# Mutating a minibinder against a Flavobacteriales GIY-YIG domain-containing protein

The target is a GIY-YIG domain-containing protein from Flavobacteriales.

Target sequence: MKIKSSIKEDLEGSFVYLIFSRELLYIGETQKITFSRWIQHFYYKGTFYKKIENKGLKISEYLNDLNLISVELTEVRNDYSENRWKVITQAVEHAIHEELSCYRTNLMKNYYEKYYPYTDSFEIISDTSRTCPKSIPNKDWDYARNYASKILIEIYNYL

Starting binder sequence: MTEEEKEENAEKVLAKLTDKNKNISFPTKFNEEGLKAIENQLIGLQYLEENPEKFGVSKSDVDKISKRRKELKKFYDVMKKALEAASQ

Folding the sequences together gives this model.
Amino acid sequence: MKIKSSIKEDLEGSFVYLIFSRELLYIGETQKITFSRWIQHFYYKGTFYKKIENKGLKISEYLNDLNLISVELTEVRNDYSENRWKVITQAVEHAIHEELSCYRTNLMKNYYEKYYPYTDSFEIISDTSRTCPKSIPNKDWDYARNYASKILIEIYNYL
Amino acid sequence: MTEEEKEENAEKVLAKLTDKNKNISFPTKFNEEGLKAIENQLIGLQYLEENPEKFGVSKSDVDKISKRRKELKKFYDVMKKALEAASQ
Repeated sequence: MKIKSSIKEDLEGSFVYLIFSRELLYIGETQKITFSRWIQHFYYKGTFYKKIENKGLKISEYLNDLNLISVELTEVRNDYSENRWKVITQAVEHAIHEELSCYRTNLMKNYYEKYYPYTDSFEIISDTSRTCPKSIPNKDWDYARNYASKILIEIYNYL
Repeated sequence: MTEEEKEENAEKVLAKLTDKNKNISFPTKFNEEGLKAIENQLIGLQYLEENPEKFGVSKSDVDKISKRRKELKKFYDVMKKALEAASQ
């Protein structure tokens, strides 16, 4: 038997990630290890920082209890060829936004009960208007929505 | 930090890197406690890189560990600067 690497290849992968503090939730995707993407969010006033400022909020009030969660979508890279990894990851990201917006899922319930006892809802400050796939088969949307639901259950149970 | 503590950090990090059944990887709070946790991960990654045979780490896996450590160090430095700026 040939010795195989036991370590995940994790500098590149298909990921969704959550950045959250208090009532605010940002959801994104990346094809690189999420450390690289998180650097962009917090270096030179990245996207998360700008979203808070644009709402007229003080970043200092949100940094004190900021949380970063990364989720690797390993099934995407097993089930699809390389040229589809990005678009399917974006479909999963969009499906997560749909589920949280349309179904009023209380993803953060356990987190709020522990840390913010008078907060029972979140505001999604990310969107997928620029990244949502425009033209993929319904079969791929069914895949993405099913996967998004599984990931949300796992995140809910982790929190 | 003692060699025993470095070895313990390396064992913890290796366990995380080899767990194929977990989708959630390296969750972090953006505070001083989270910064210390990342620092401990960096120490563990470096110890794995310097002592691969002790942990059964192949030569090709050393490359993966080294690249991960370098990228995590960049994030550590950005996080540290952001936390220092917020405290002023």

All structures and binding effects described here are computed, and none has been measured.

## 1. K22R and R68Y

In our computational screen, K22R with R68Y is predicted to leave binding about unchanged, so the starting design remains the baseline. In the binder's third helix, R68 rests against target F35, whereas the tyrosine spreads across L11 and I33 as well. Meanwhile, binder loop residue 22 loses its backbone hydrogen bond to target K8, as does binder L17. Gains and losses may be cancelling.

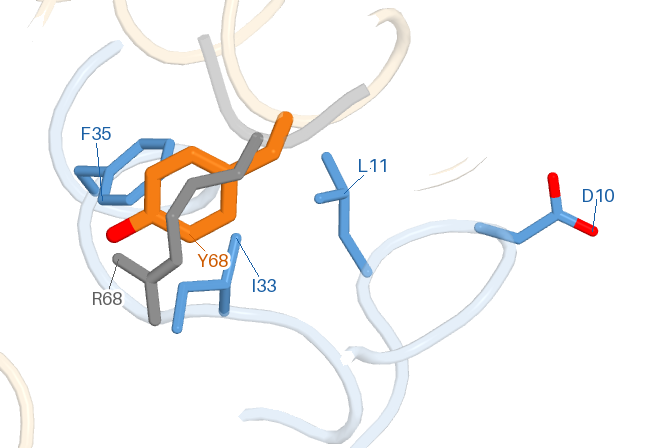
R68Y beside target D10, L11, I33 and F35, with the old side chain gray, the new one orange and the target's residues blue. These views use one predicted model apiece and draw its polar contacts as dashes; a bond that most other predictions lack is treated as absent in the text.

## 2. K22H and L72I

The K22H/L72I mutant's predicted affinity decreases, and neither mutation is kept. Binder H22 only grazes target K8, without the lysine's hydrogen bond. In helix 3, isoleucine keeps the leucine's contact with target F35, but nearby binder R68 loses its hold on that ring. Either mutation could be responsible.

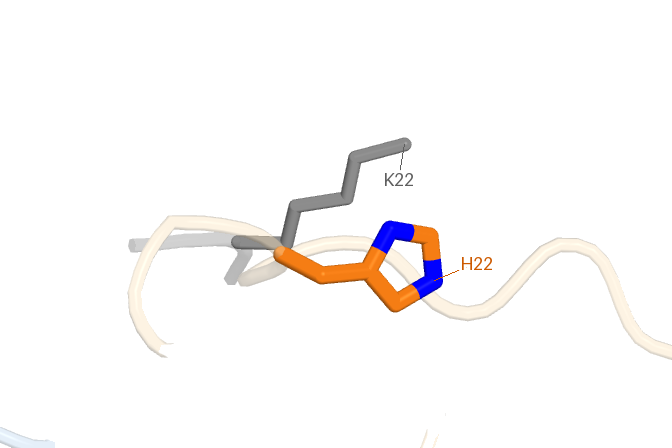
K22H, with no target residue close enough to be drawn.

## 3. R68M and L72V

In the modelled complex, R68M with L72V is roughly affinity-neutral, and the baseline stands. Binder M68 lies against target I33 instead of F35, while the smaller V72 still reaches F35. The mutant seems to trade one hydrophobic contact for another. It also shows that a β-branched residue at binder position 72 can be tolerated, at least alongside M68.

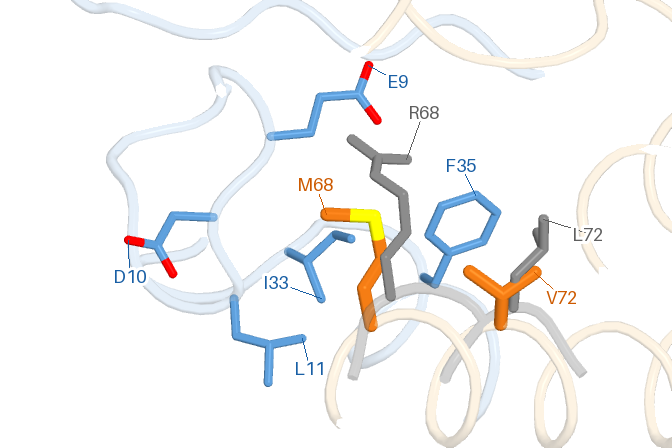
R68M and L72V with target E9, D10, L11, I33 and F35.

## 4. K64L and K67E

Together, K64L and K67E in binder helix 3 are predicted to strongly disfavor binding, and both are dropped. Binder K64 hydrogen-bonds to target S5 and leans on I7. Leucine keeps I7 and adds L11, but its side chain cannot hydrogen-bond. Binder E67 touches target L11 just as the lysine does.

The losses spread further: binder D61 gives up its hydrogen bond to target S5, and binder L17 and K22 give up theirs to target K8. Removing two positive charges and adding a negative one near target E9 and D10 may also hurt, though the two mutations cannot be judged separately.

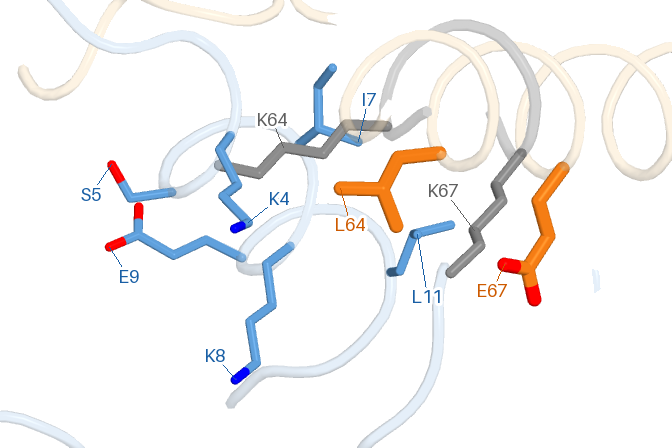
K64L and K67E with target K4, S5, I7, K8, E9 and L11.

## 5. F75H

According to the prediction, the F75H mutant binds far worse than the baseline, and it is set aside. Binder F75 projects from helix 3 into a hydrophobic patch formed by target W38, I39 and L68. With histidine, the complex cannot be modelled reliably enough to read its contacts. My inference is that a smaller, polar ring is a poor substitute here, since burying its nitrogens without hydrogen-bond partners is costly.

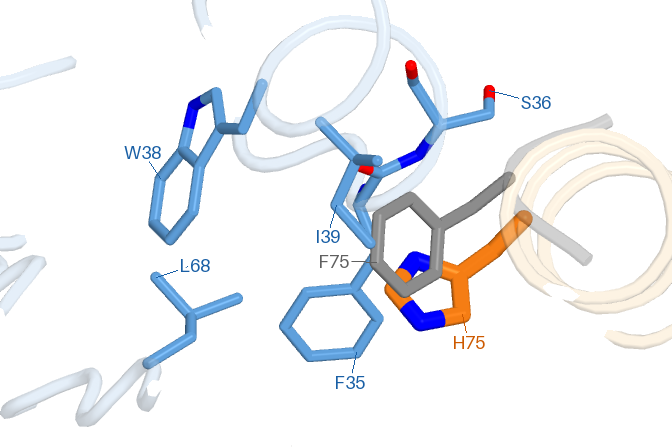
F75H with target F35, S36, W38, I39 and L68.

## 6. T28V

Our calculations predict that T28V leaves binding essentially unchanged, so it is not adopted here. Binder T28 belongs to a strand that pairs with the target's own, making a backbone hydrogen bond and a side-chain contact with target L68. Valine, which swaps the hydroxyl for a methyl, preserves both and also reaches target W38. That suits the nonpolar surroundings but makes no clear difference on its own.

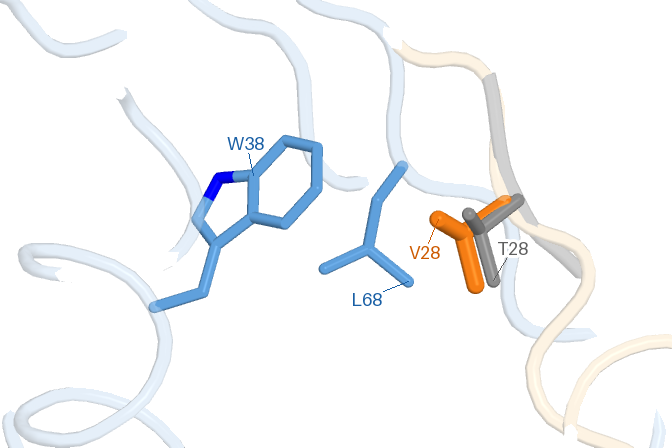
T28V with target W38 and L68.

## 7. A85E

The A85E mutant's computed affinity is about the same, and the baseline is retained. Near the end of binder helix 3, neither alanine nor glutamate engages the target consistently, so the added charge apparently has little to act on.

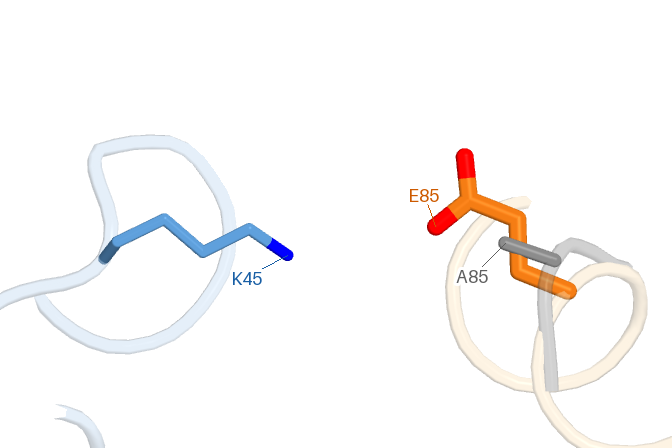
A85E with target K45.

## 8. P27A and T28V

For the modelled complex, P27A with T28V is an affinity-enhancing change, and this mutant becomes the baseline. On the binder's strand, P27 touches target Y158, while alanine touches both Y158 and I69. Binder V28 keeps the threonine's backbone bond and contact with target L68. Alongside them, binder F26 gains a backbone hydrogen bond to target S70, and binder F30 now reaches target L68.

Proline lacks an amide hydrogen and restricts the backbone, so removing it plausibly lets the strands pair more fully. Since T28V alone is about neutral, P27A appears to be needed for the gain, although it may depend on the valine.

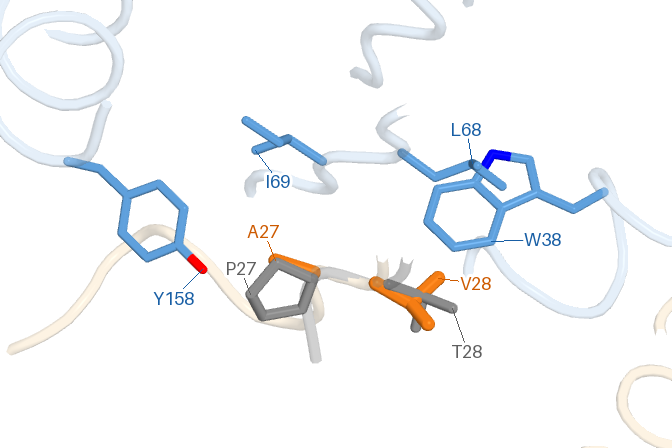
P27A and T28V with target W38, L68, I69 and Y158.

## 9. L72F

L72F, within the binding face of helix 3, is expected to disfavor binding and is not kept. Like leucine, the phenylalanine touches only target F35. Around it, some contacts form and others go: binder F30 leaves target L68, binder I65 leaves target I7, and binder E71 no longer nestles against target S36. The larger ring may be nudging the helix out of position without finding a new partner of its own.

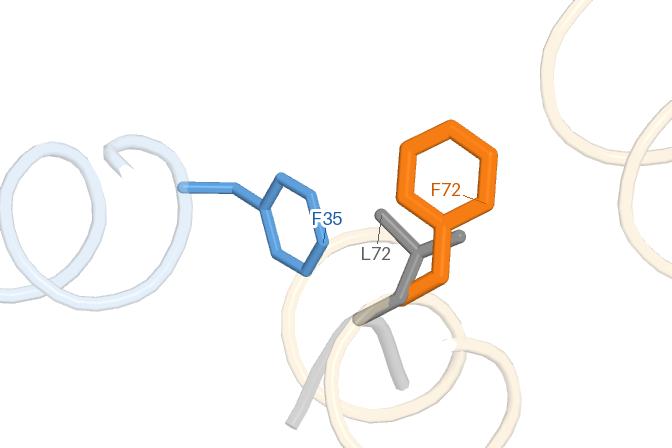
L72F with target F35.

## 10. K29Y and E71P

The prediction has the K29Y/E71P mutant binding worse than the baseline, which stays in place. On the binder's strand, K29 only brushes target L66 and N67, whereas tyrosine contacts these plus K2 and D65, hydrogen-bonding to D65. In helix 3, binder E71 lies against target F35 and S36 and hydrogen-bonds to S36; proline gives all that up for a contact with target I33. Binder R68 also loses a salt bridge to target E9. I suspect the proline, which tends to distort helices, but neither mutation is tested alone.

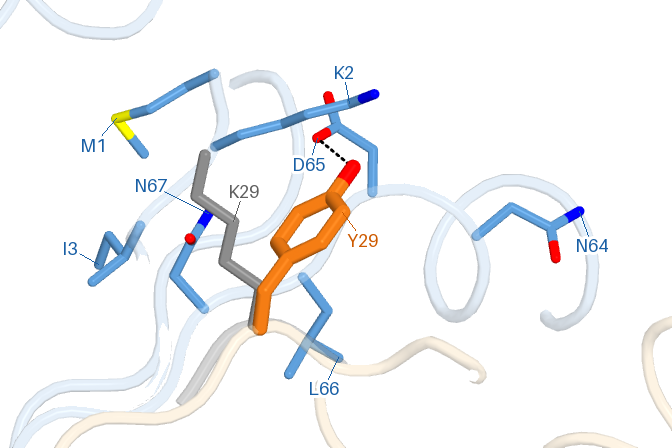
K29Y with target M1, K2, I3, N64, D65, L66 and N67.

## 11. K16Q

In the screen, K16Q is predicted to strengthen binding, and it joins the baseline. Neither lysine nor glutamine at this position in binder helix 1 makes a lasting contact with the target. Elsewhere, binder R68 picks up target I33 and binder V78 picks up target I39, while binder F75 loses target F35. These distant shifts do not really explain the gain.

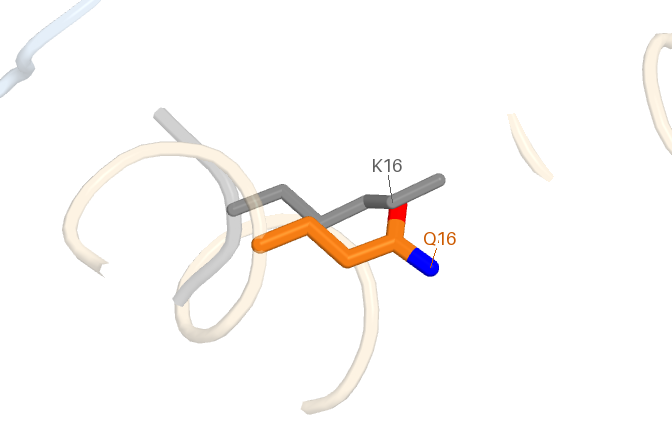
K16Q, with no target residue near enough to be shown.

## 12. K20E

The K20E mutant's predicted affinity is largely maintained, so the baseline keeps its lysine. Binder K20, in the loop after helix 1, skims target S5, S6 and K8, while glutamate finds no regular partner. Binder L17 loses its backbone bond to target K8, and binder A86 comes against target S60. The side chain at position 20 seems too loosely engaged for a charge reversal to matter.

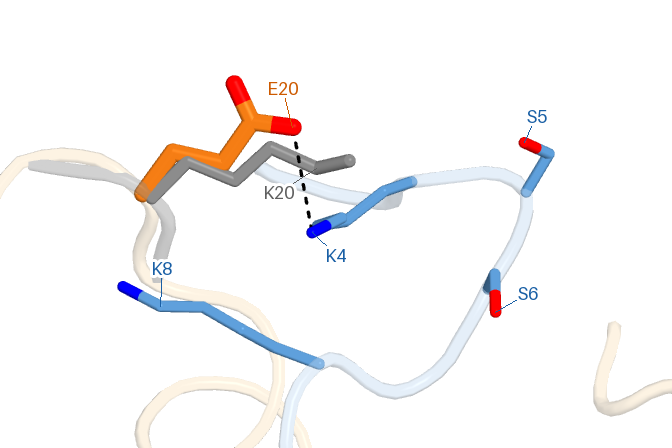
K20E with target K4, S5, S6 and K8.

## 13. R68Y

On its own, R68Y is computed to be affinity-enhancing, and it is carried into the baseline. Binder R68 forms a salt bridge with target E9 and touches I33 and F35. Tyrosine gives up the salt bridge but contacts target I7, L11, I33 and F35, a hydrophobic cluster that probably suits a broad ring better than a charged side chain.

The target's N-terminal segment also settles differently. Binder L17 now makes its backbone bond with target K4 instead of K8, binder K22 loses its bond to K8, and binder L14 and T18 meet target M1. The first mutant includes this same tyrosine with no net gain, but it also has K22R and lacks P27A, T28V and K16Q. Either difference could account for the contrast.

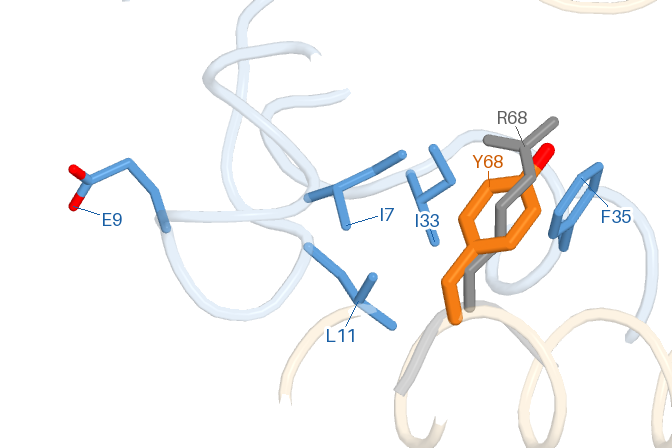
R68Y with target I7, E9, L11, I33 and F35.

## 14. D61E

D61E, in binder helix 3, has a roughly neutral influence on predicted binding and is not taken forward. The aspartate touches target I3 and forms a salt bridge with target K8, while the longer glutamate touches only target M1. That salt bridge therefore looks dispensable.

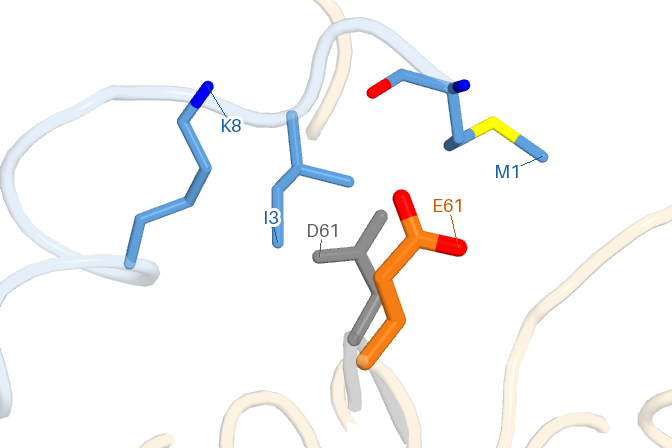
D61E with target M1, I3 and K8.

## 15. V78M and L83V

By prediction, the V78M/L83V mutant binds worse than the baseline, so both helix 3 mutations are discarded. Binder V78 sits against target I39, F42 and Y43, and methionine keeps the first two but loses Y43. Binder L83 has a marginal contact with target N64 that valine does not sustain. Binder F75 regains target F35, evidently without compensating. A compact valine may fit position 78 better than a flexible methionine, though L83V could share the blame.

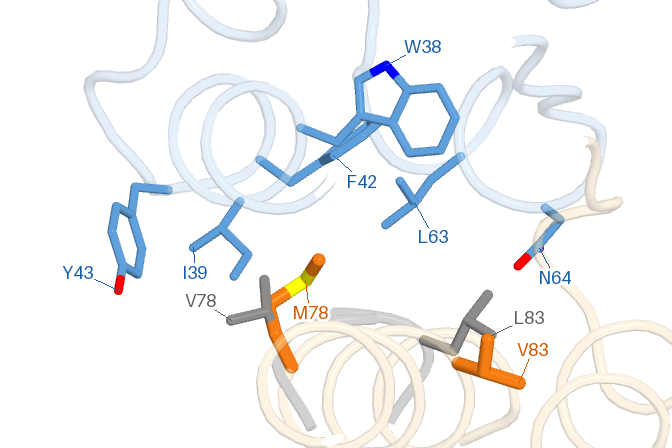
V78M and L83V with target W38, I39, F42, Y43, L63 and N64.

## The final design

The best design overall is the mutant from trial 13, carrying K16Q, P27A, T28V and R68Y. It is predicted to bind far better than the starting design, with a confidently modelled interface.

Final binder sequence: MTEEEKEENAEKVLAQLTDKNKNISFAVKFNEEGLKAIENQLIGLQYLEENPEKFGVSKSDVDKISKYRKELKKFYDVMKKALEAASQ

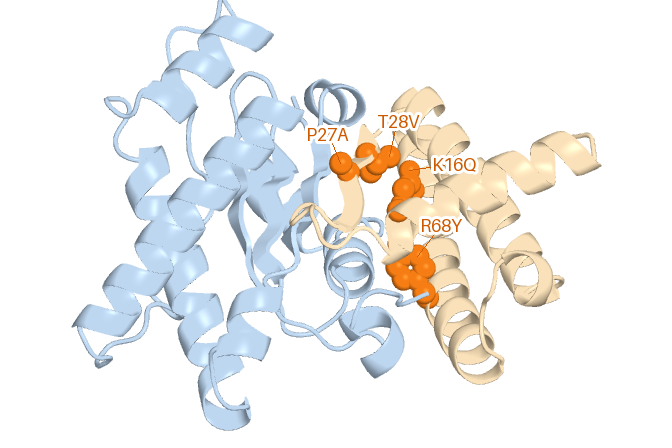
The whole final complex, with the target pale blue, the binder pale orange and the side chains that differ from the start as orange spheres.

## What this target wants from a binder

The predictions favor a binder that pairs a strand with the target's. Binder N23, S25, F26, V28 and F30 make backbone hydrogen bonds along target E72, S70, L68 and L66, and alanine at 27 with valine at 28 is preferred to proline with threonine. Hydrophobic side chains flank the pairing: binder I24 meets target I69, I155 and Y158, binder F26 meets target F35 and W38, and binder F30 meets target F42, L63, L66 and L68.

They also favor a helix with a well-fitted hydrophobic face. On the binder, that means tyrosine at 68 for target I7, L11, I33 and F35, a modest aliphatic residue at 72 for F35, phenylalanine at 75 for W38, I39 and L68, and probably valine at 78 for I39, F42 and Y43. Polar residues line the edge, with binder K64 and K67 forming salt bridges to target D10 and binder E71 hydrogen-bonding to target S36. Glutamine is preferred at binder position 16 for unclear reasons, while the changes tried at 20, 61 and 85 matter little.

The models argue most strongly against F75H and against K64L with K67E. They also disfavor a bulky ring at binder position 72 and the pairs K22H/L72I, K29Y/E71P and V78M/L83V, whose individual effects remain unresolved.